The target is a bacterial ATP-binding cassette domain-containing protein.

Target sequence: MIEAVALAKRFKQFDAVKNVTFHANAGEVFGLLGPNGAGKTTTLRMLATIITPTSGTATVSGYDVRTQKDAVRSRLGILVENAGLYAHSTAREHLRYVGNLHGLDGATLEQHIDHLIDVLDMRDFADRRAQNFSRGMIRKVVMGMALVHDPANVILDEPTQGLDVVSTRTVRSIISRFRAEGRCVVMSTHLMDEVERLCDRIAIVHRGEILEQGTPGELVEKYGADSLESAFVEIVGARALLDEAEREALKANRS

Starting nanobody, numbered sequentially like the target: DVQLVESGGGLVQAGGSLRVSCAASGRIDDDYIMGWFRQAPGKEREFVAAIFWGEDFTYYADSVKGRFTISRDSAKNTVYLQMNSLKPEDTAVYYCAAGLLDDSTDYSDPSSYSYWGQGTQVTVSS

A model of the two together, with the target as the first chain:
Amino acid sequence: MIEAVALAKRFKQFDAVKNVTFHANAGEVFGLLGPNGAGKTTTLRMLATIITPTSGTATVSGYDVRTQKDAVRSRLGILVENAGLYAHSTAREHLRYVGNLHGLDGATLEQHIDHLIDVLDMRDFADRRAQNFSRGMIRKVVMGMALVHDPANVILDEPTQGLDVVSTRTVRSIISRFRAEGRCVVMSTHLMDEVERLCDRIAIVHRGEILEQGTPGELVEKYGADSLESAFVEIVGARALLDEAEREALKANRS
Amino acid sequence: DVQLVESGGGLVQAGGSLRVSCAASGRIDDDYIMGWFRQAPGKEREFVAAIFWGEDFTYYADSVKGRFTISRDSAKNTVYLQMNSLKPEDTAVYYCAAGLLDDSTDYSDPSSYSYWGQGTQVTVSS
């Protein structure tokens, strides 16, 4: 379970995240939907303990991201930054290395690595050196590294960004498998298709704030829309109309 | 206002090691990312390594991962790059960079960094 309560981050004079409250349950894919620069990546970085919140609280499996970082990190698989691989090592060696860092070894670790190679569709390249891996191959290995310690929670920033069609389908299938395995998933995307295919519940993030949250179906129905894309336009447009009406009311009172 | 001064460059034989340093003359805090970039003659500037100042998270280009280590000393306001198993293709001018974090920060993109040092030459002979 991942929870954020009034979570905020300010960089000098810039409020990247203003007041974000949401939760994601075990067996749930929760999506942060919004344009680049909306605060999605900053929110994920705070949950992942990469940066410290300015105010508010967040927990991962009940552990506080500010004061219990080691407990959070051991229960969390992270794909937030665009990580590279060691060119001289194989995919299997990357997984073993991270497993060893988490105190795993022996036949049990090797069996888990074999399972990840199968599930993540790495059989064809698992024992090749990573030097010339495609972005899709790198993404699969990094996801495997994030999973080798069997975390209950997974955080994914734009997990299909920059992938070809085949690799995108594979990553989507892996995310759906996380849900089926009972993991808690929080992911970011700017793509309505990803939300519709993958997410159980979403938050629409705009200028560091959550404008709406719920299931895609609930939001579509609430705004009388034909699609999530139409609901998104209504949600953003309703905010703009409200702001404009307030301005016009102030002008009328001064006349 | 941040000023960055690199030092520690030089000539080294292939397979050798070298440590370069970057001292910052200004306040570096949790809102900063620090990076190393390099530029060989006639090439574009390329990402080498980055560190999130506050939480000590590090990132590396594929070509240097496992050989190079970025680190920091917050008391000295200094970032280091330890370069091991050096190859002739590592020959370049190495630049230290600093940037303020925001939601659009990409640690591998030079445009995410507002402050740059003058560079230090690293030459790896075969």

All structures and binding outcomes here are computed predictions, not measurements.

## Candidate 1: D31Q

Following D31Q in CDR1, the complex shows impaired predicted binding. The binder's Asp31 forms a salt bridge with target Lys9 and rests against Phe11. Glutamine is longer and uncharged, which may suit this site less well, though the candidate has no reliable pose to confirm it.

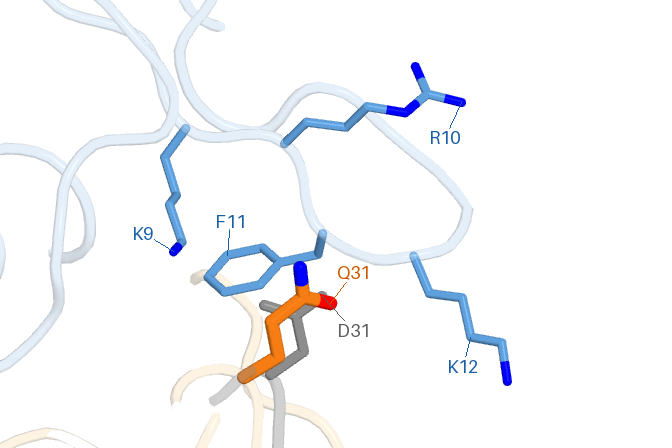
D31Q beside target Lys9, Phe11 and Lys12, with the old side chain gray, the new one orange and target residues blue. The close-ups each come from a single predicted structure, whose polar contacts are dashed; the text follows the consensus of the predictions, so the two can differ.

## Candidate 2: F57Y and L101H

The pair F57Y and L101H is predicted to fall far behind the running best. Originally, Phe57 in CDR2 lies against target Thr49, Ile50 and Arg73, and Leu101 in CDR3 against target Phe11. Both replacements add polarity at packing contacts, but the resulting pose is uncertain and their effects cannot be separated.

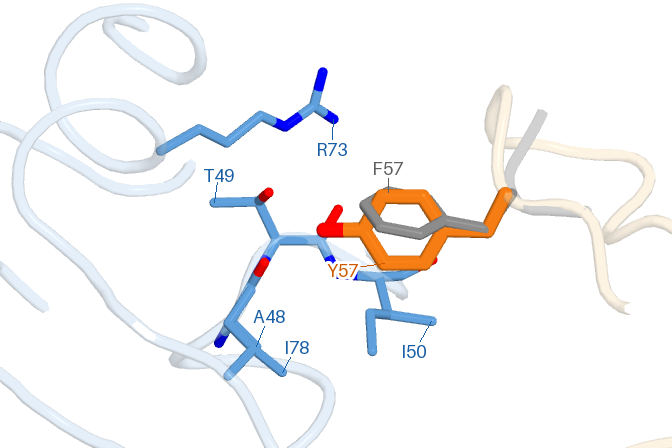
F57Y, overlaid on the earlier pose, near target Thr49, Ile50 and Arg73.

## Candidate 3: L101M and Y107H

If L101M and Y107H are made in CDR3, binding is expected to be poorer. The binder's Tyr107 contacts target Glu81 and Asn82 and hydrogen-bonds to the backbone of Asn82 and Ala83. Histidine may be too short for this role, or flexible methionine may fit target Phe11 less well than leucine. No dependable pose emerges.

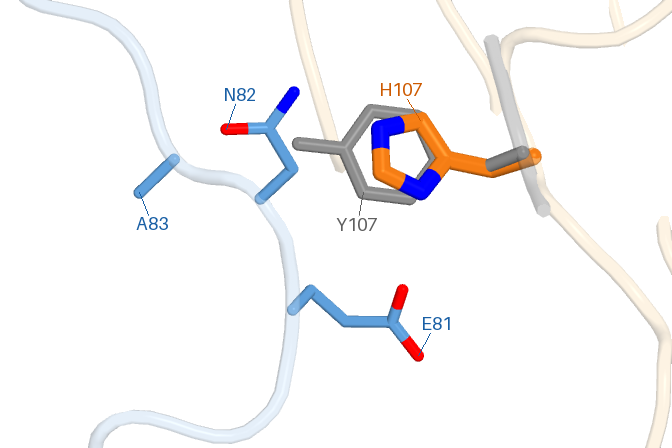
Y107H beside target Glu81, Asn82 and Ala83.

## Candidate 4: D29E and E55G

Predicted binding after D29E and E55G is weaker, with no clear placement of the binder. Asp29 in CDR1 pairs with target Lys12, while Glu55 in CDR2 forms salt bridges with target Lys69 and Arg73 and hydrogen-bonds to Thr52. Removing the Glu55 side chain is plausibly costly, but lengthening Asp29 could also contribute.

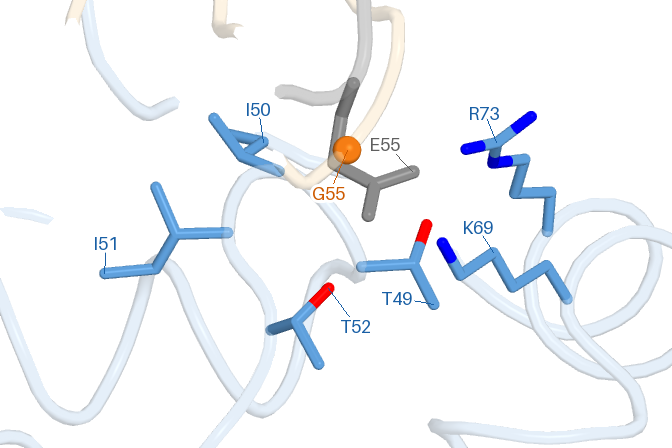
E55G near target Thr52, Lys69 and Arg73.

## Candidate 5: L101F

The model says L101F greatly weakens the interface, leaving the pose unresolved. Phenylalanine keeps the hydrophobic character of the binder's Leu101, so the contact with target Phe11 probably depends on leucine's size and branched shape as well.

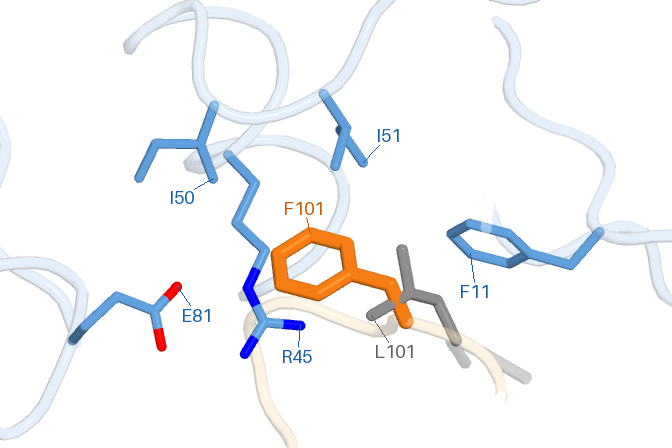
L101F, overlaid on the earlier pose, near target Phe11, Arg45 and Ile50.

## Candidate 6: F52L and Y59L

If the binder takes on F52L and Y59L in CDR2, its predicted engagement is enhanced. Phe52 touches target Arg45, Ile50, Ile51 and Glu81, whereas Leu52 touches only Ile50. Leu59 keeps tyrosine's contact with target Glu81 and adds Ala83.

The pose shifts. Framework Phe47 meets target Ala83, and the binder's Glu55 engages target Thr52 more closely. The binder loses the salt bridges from Asp31 to target Lys9 and from Glu55 to target Arg73, along with Phe57's contact with target Thr49. Smaller side chains may let it settle better, though neither replacement is isolated. This becomes the running best.

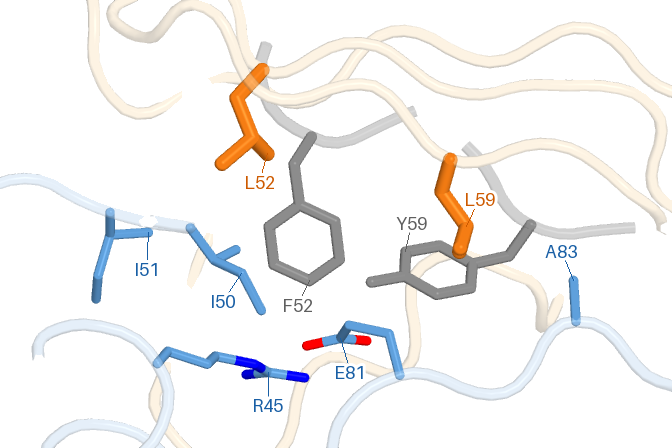
F52L and Y59L beside target Ile50, Glu81 and Ala83.

## Candidate 7: S108P

Following S108P in CDR3, the modelled complex shows impaired binding. The binder's Ser108 hydrogen-bonds to the backbone of target Asn82, which proline only grazes, and its Phe57 loses contact with target Glu81. Proline's rigid ring may constrain the loop unfavorably.

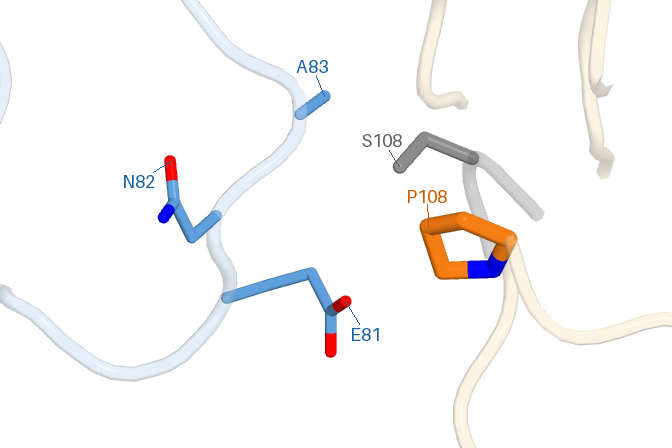
S108P beside target Asn82 and Ala83.

## Candidate 8: D31R and Y107V

Together, D31R and Y107V should come out far behind the running best, by prediction. The binder's Asp31 touches target Phe11 and hydrogen-bonds to the Lys12 backbone, while Tyr107 now lies against target Arg45, Ile50 and Glu81. The candidate binds in a different pose, with Arg31 brushing target Arg45 and Val107 moving to target Gln13 and Phe14. Either charge reversal near a basic strand or loss of the ring could be responsible.

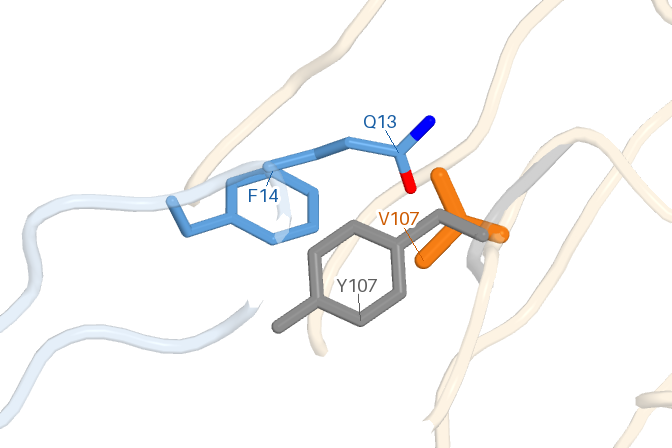
Y107V beside target Gln13 and Phe14, with the old binder overlaid on the new pose.

## Candidate 9: L52R

If L52R is made, predicted binding is much poorer and no convincing pose remains. The binder's Leu52 makes a nonpolar contact with target Ile50. A long, positive arginine probably fits badly there, especially near target Arg45.

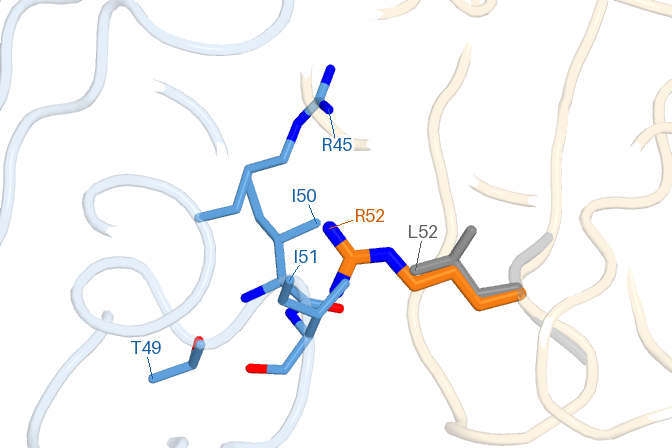
L52R, overlaid on the earlier pose, near target Arg45 and Ile50.

## Candidate 10: Y107F

Computed binding after Y107F is much weaker, and the binder's placement is uncertain. Phenylalanine retains the ring that lies against target Arg45, Ile50 and Glu81, so these packing contacts do not explain the loss. Tyrosine's hydroxyl may matter in such charged surroundings.

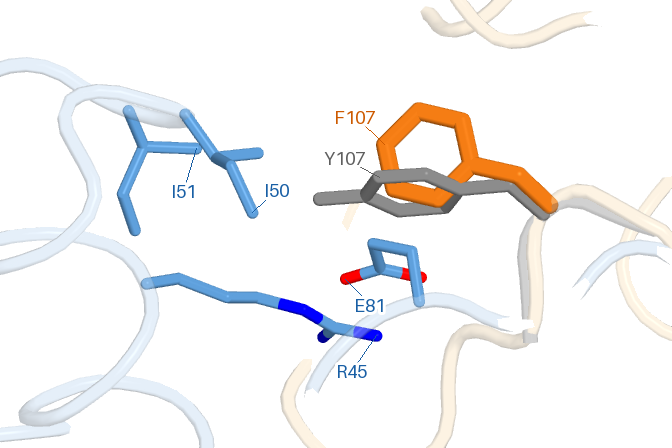
Y107F, overlaid on the earlier pose, near target Arg45, Ile50 and Glu81.

## Candidate 11: D102W

The model says D102W in CDR3 severely weakens the interface. The binder's Asp102 rests against target Phe14, which might seem to invite an aromatic partner, yet tryptophan yields no trustworthy pose. Its bulk may crowd the loop.

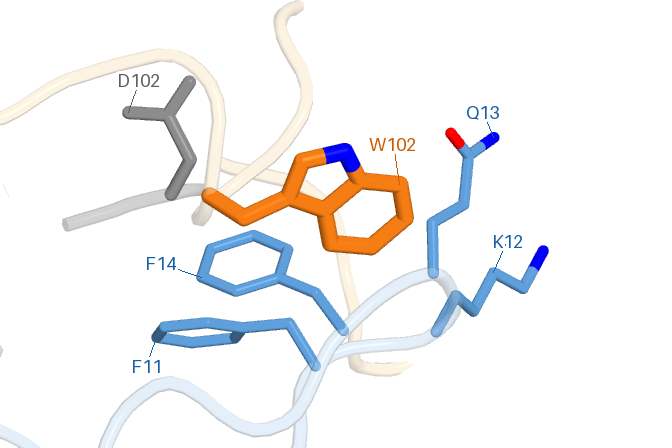
D102W, overlaid on the earlier pose, near target Phe11 and Phe14.

## Candidate 12: S108V

If the binder takes on S108V, its engagement is expected to improve. Serine's hydrogen bond to the target Asn82 backbone gives way to valine packing against target Ala83. That bond is therefore dispensable, and a small hydrophobic side chain seems to suit the site when it lacks proline's backbone constraint. This becomes the running best.

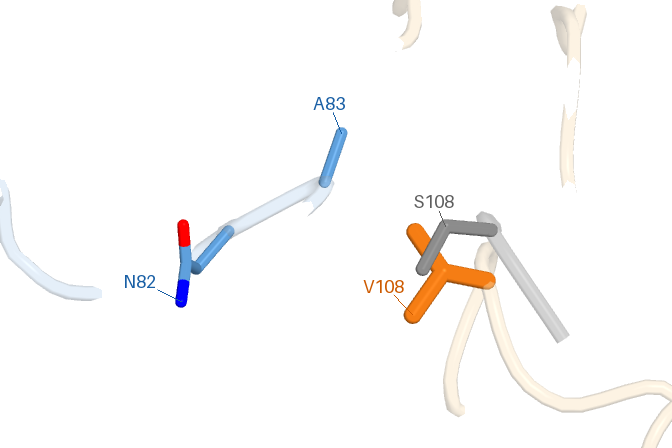
S108V beside target Asn82 and Ala83.

## Candidate 13: D31Y and D103S

Following D31Y and D103S, predicted binding is greatly impaired, with no settled pose. Asp103 in CDR3 hydrogen-bonds to the backbone of target Gly37, Ala38, Gly39 and Thr42, and to the Thr42 side chain. This is the phosphate-binding loop, well suited to an anion, and neutral serine is probably a poor substitute. Tyrosine could also disturb Asp31's contacts with target Phe11 and Lys12.

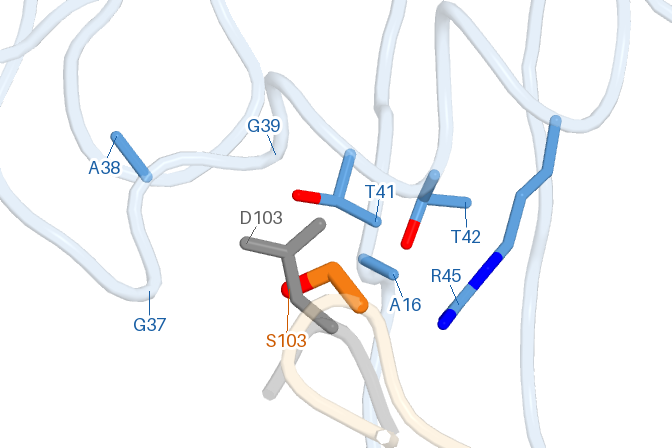
D103S, overlaid on the earlier pose, near target Gly37, Ala38, Gly39 and Thr42.

## Candidate 14: F57Y and D102N

The pair F57Y and D102N is predicted to come out ahead of the running best. The binder's Tyr57 keeps phenylalanine's contact with target Ile50 but loses Glu81. Asn102 leaves target Phe14 and only skims Phe11 and Arg45. These contacts do not explain the gain, and neither replacement can be credited alone. Tyr57 is tolerated here, unlike in the earlier design that paired it with His101. Both replacements join the running best.

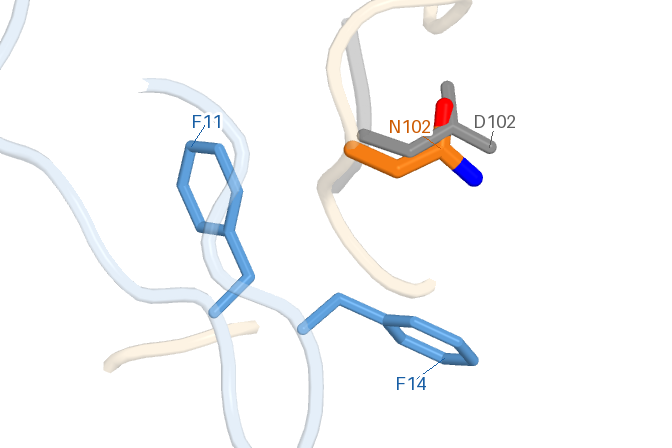
D102N near target Phe11 and Phe14.

## Candidate 15: D56Q and Y107W

If D56Q and Y107W are made, binding is expected to be much poorer. Asp56 in CDR2 forms salt bridges with target Lys69 and Arg73, whereas glutamine finds no lasting partner. The binder's Tyr107 now hydrogen-bonds to target Arg45 and packs against Arg45, Ile50 and Glu81, but tryptophan keeps only Glu81.

The binder's Leu52 also loses target Ile50, and its Asp31 no longer packs against target Lys12. New hydrogen bonds from binder Asn102 and Asp103 apparently cannot compensate.

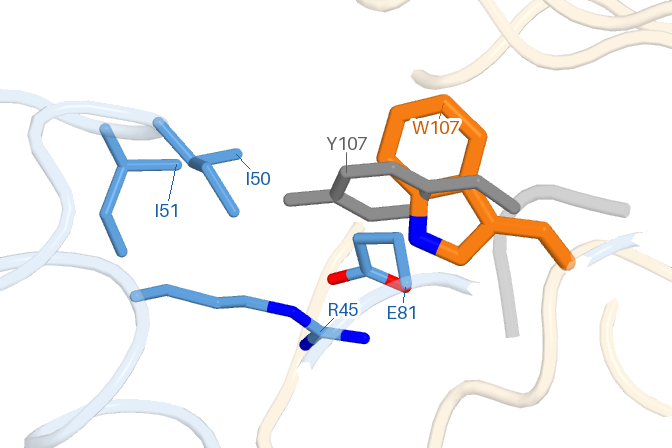
Y107W beside target Arg45, Ile50 and Glu81.

## Candidate 16: D56S

Predicted binding after D56S is weaker. Serine gives up both salt bridges to target Lys69 and Arg73 and scarcely reaches Arg73. Made alone, this replacement suggests that the basic patch favors a negative charge at binder position 56.

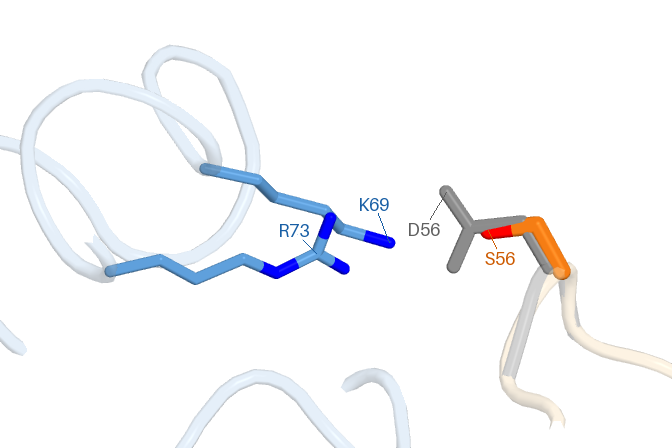
D56S beside target Lys69 and Arg73.

## Candidate 17: E55V

The model says E55V greatly weakens the interface, and no reliable pose is found. The binder's Glu55 now pairs with target Lys9, lies against Ile51 and Thr52, and hydrogen-bonds to both the backbone and side chain of Thr52. Valine, like glycine earlier, lacks the reach and carboxylate these interactions probably require.

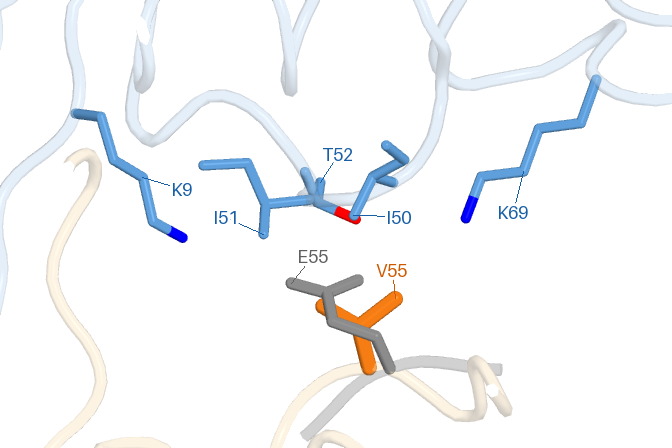
E55V, overlaid on the earlier pose, near target Lys9, Ile51 and Thr52.

## What the predictions favor

The overall best is candidate 14, carrying F52L, F57Y, Y59L, D102N and S108V. Its modelled interface is confident, and its predicted binding is far better than the starting design's.

Final sequence: DVQLVESGGGLVQAGGSLRVSCAASGRIDDDYIMGWFRQAPGKEREFVAAILWGEDYTLYADSVKGRFTISRDSAKNTVYLQMNSLKPEDTAVYYCAAGLLNDSTDYVDPSSYSYWGQGTQVTVSS

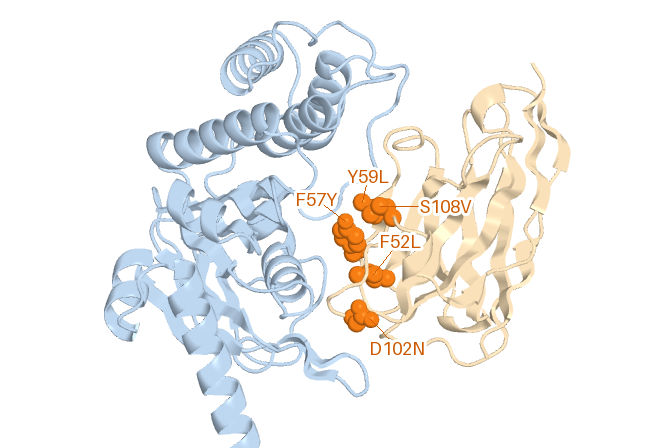
The final complex, with the target pale blue, the binder pale orange and side chains that differ from the start as orange spheres.

The predictions favor acidic binder residues at the target's basic and anion-binding sites: Glu55 at Lys9 and Thr52, Asp56 at Lys69 and Arg73, and Asp103 in the loop from Gly37 to Thr42. Asp29 and Asp31 flank target Lys12. Support is most direct for positions 55 and 56, where single neutral replacements lower predicted binding.

For packing, they favor modest aliphatic side chains: binder Leu52 on target Ile50, Leu101 on Phe11, Leu59 on Glu81 and Val108 on Ala83. Tyr57 also covers target Ile50, and Tyr107 appears to need both its ring and its hydroxyl beside target Arg45. The binder's framework extends the interface to target Tyr86 and Tyr97, though no replacement probes those contacts.

The predictions argue against removing those acidic groups, replacing Tyr107, or giving the binder arginine at 52, bulky aromatics at 101 or 102, or proline at 108.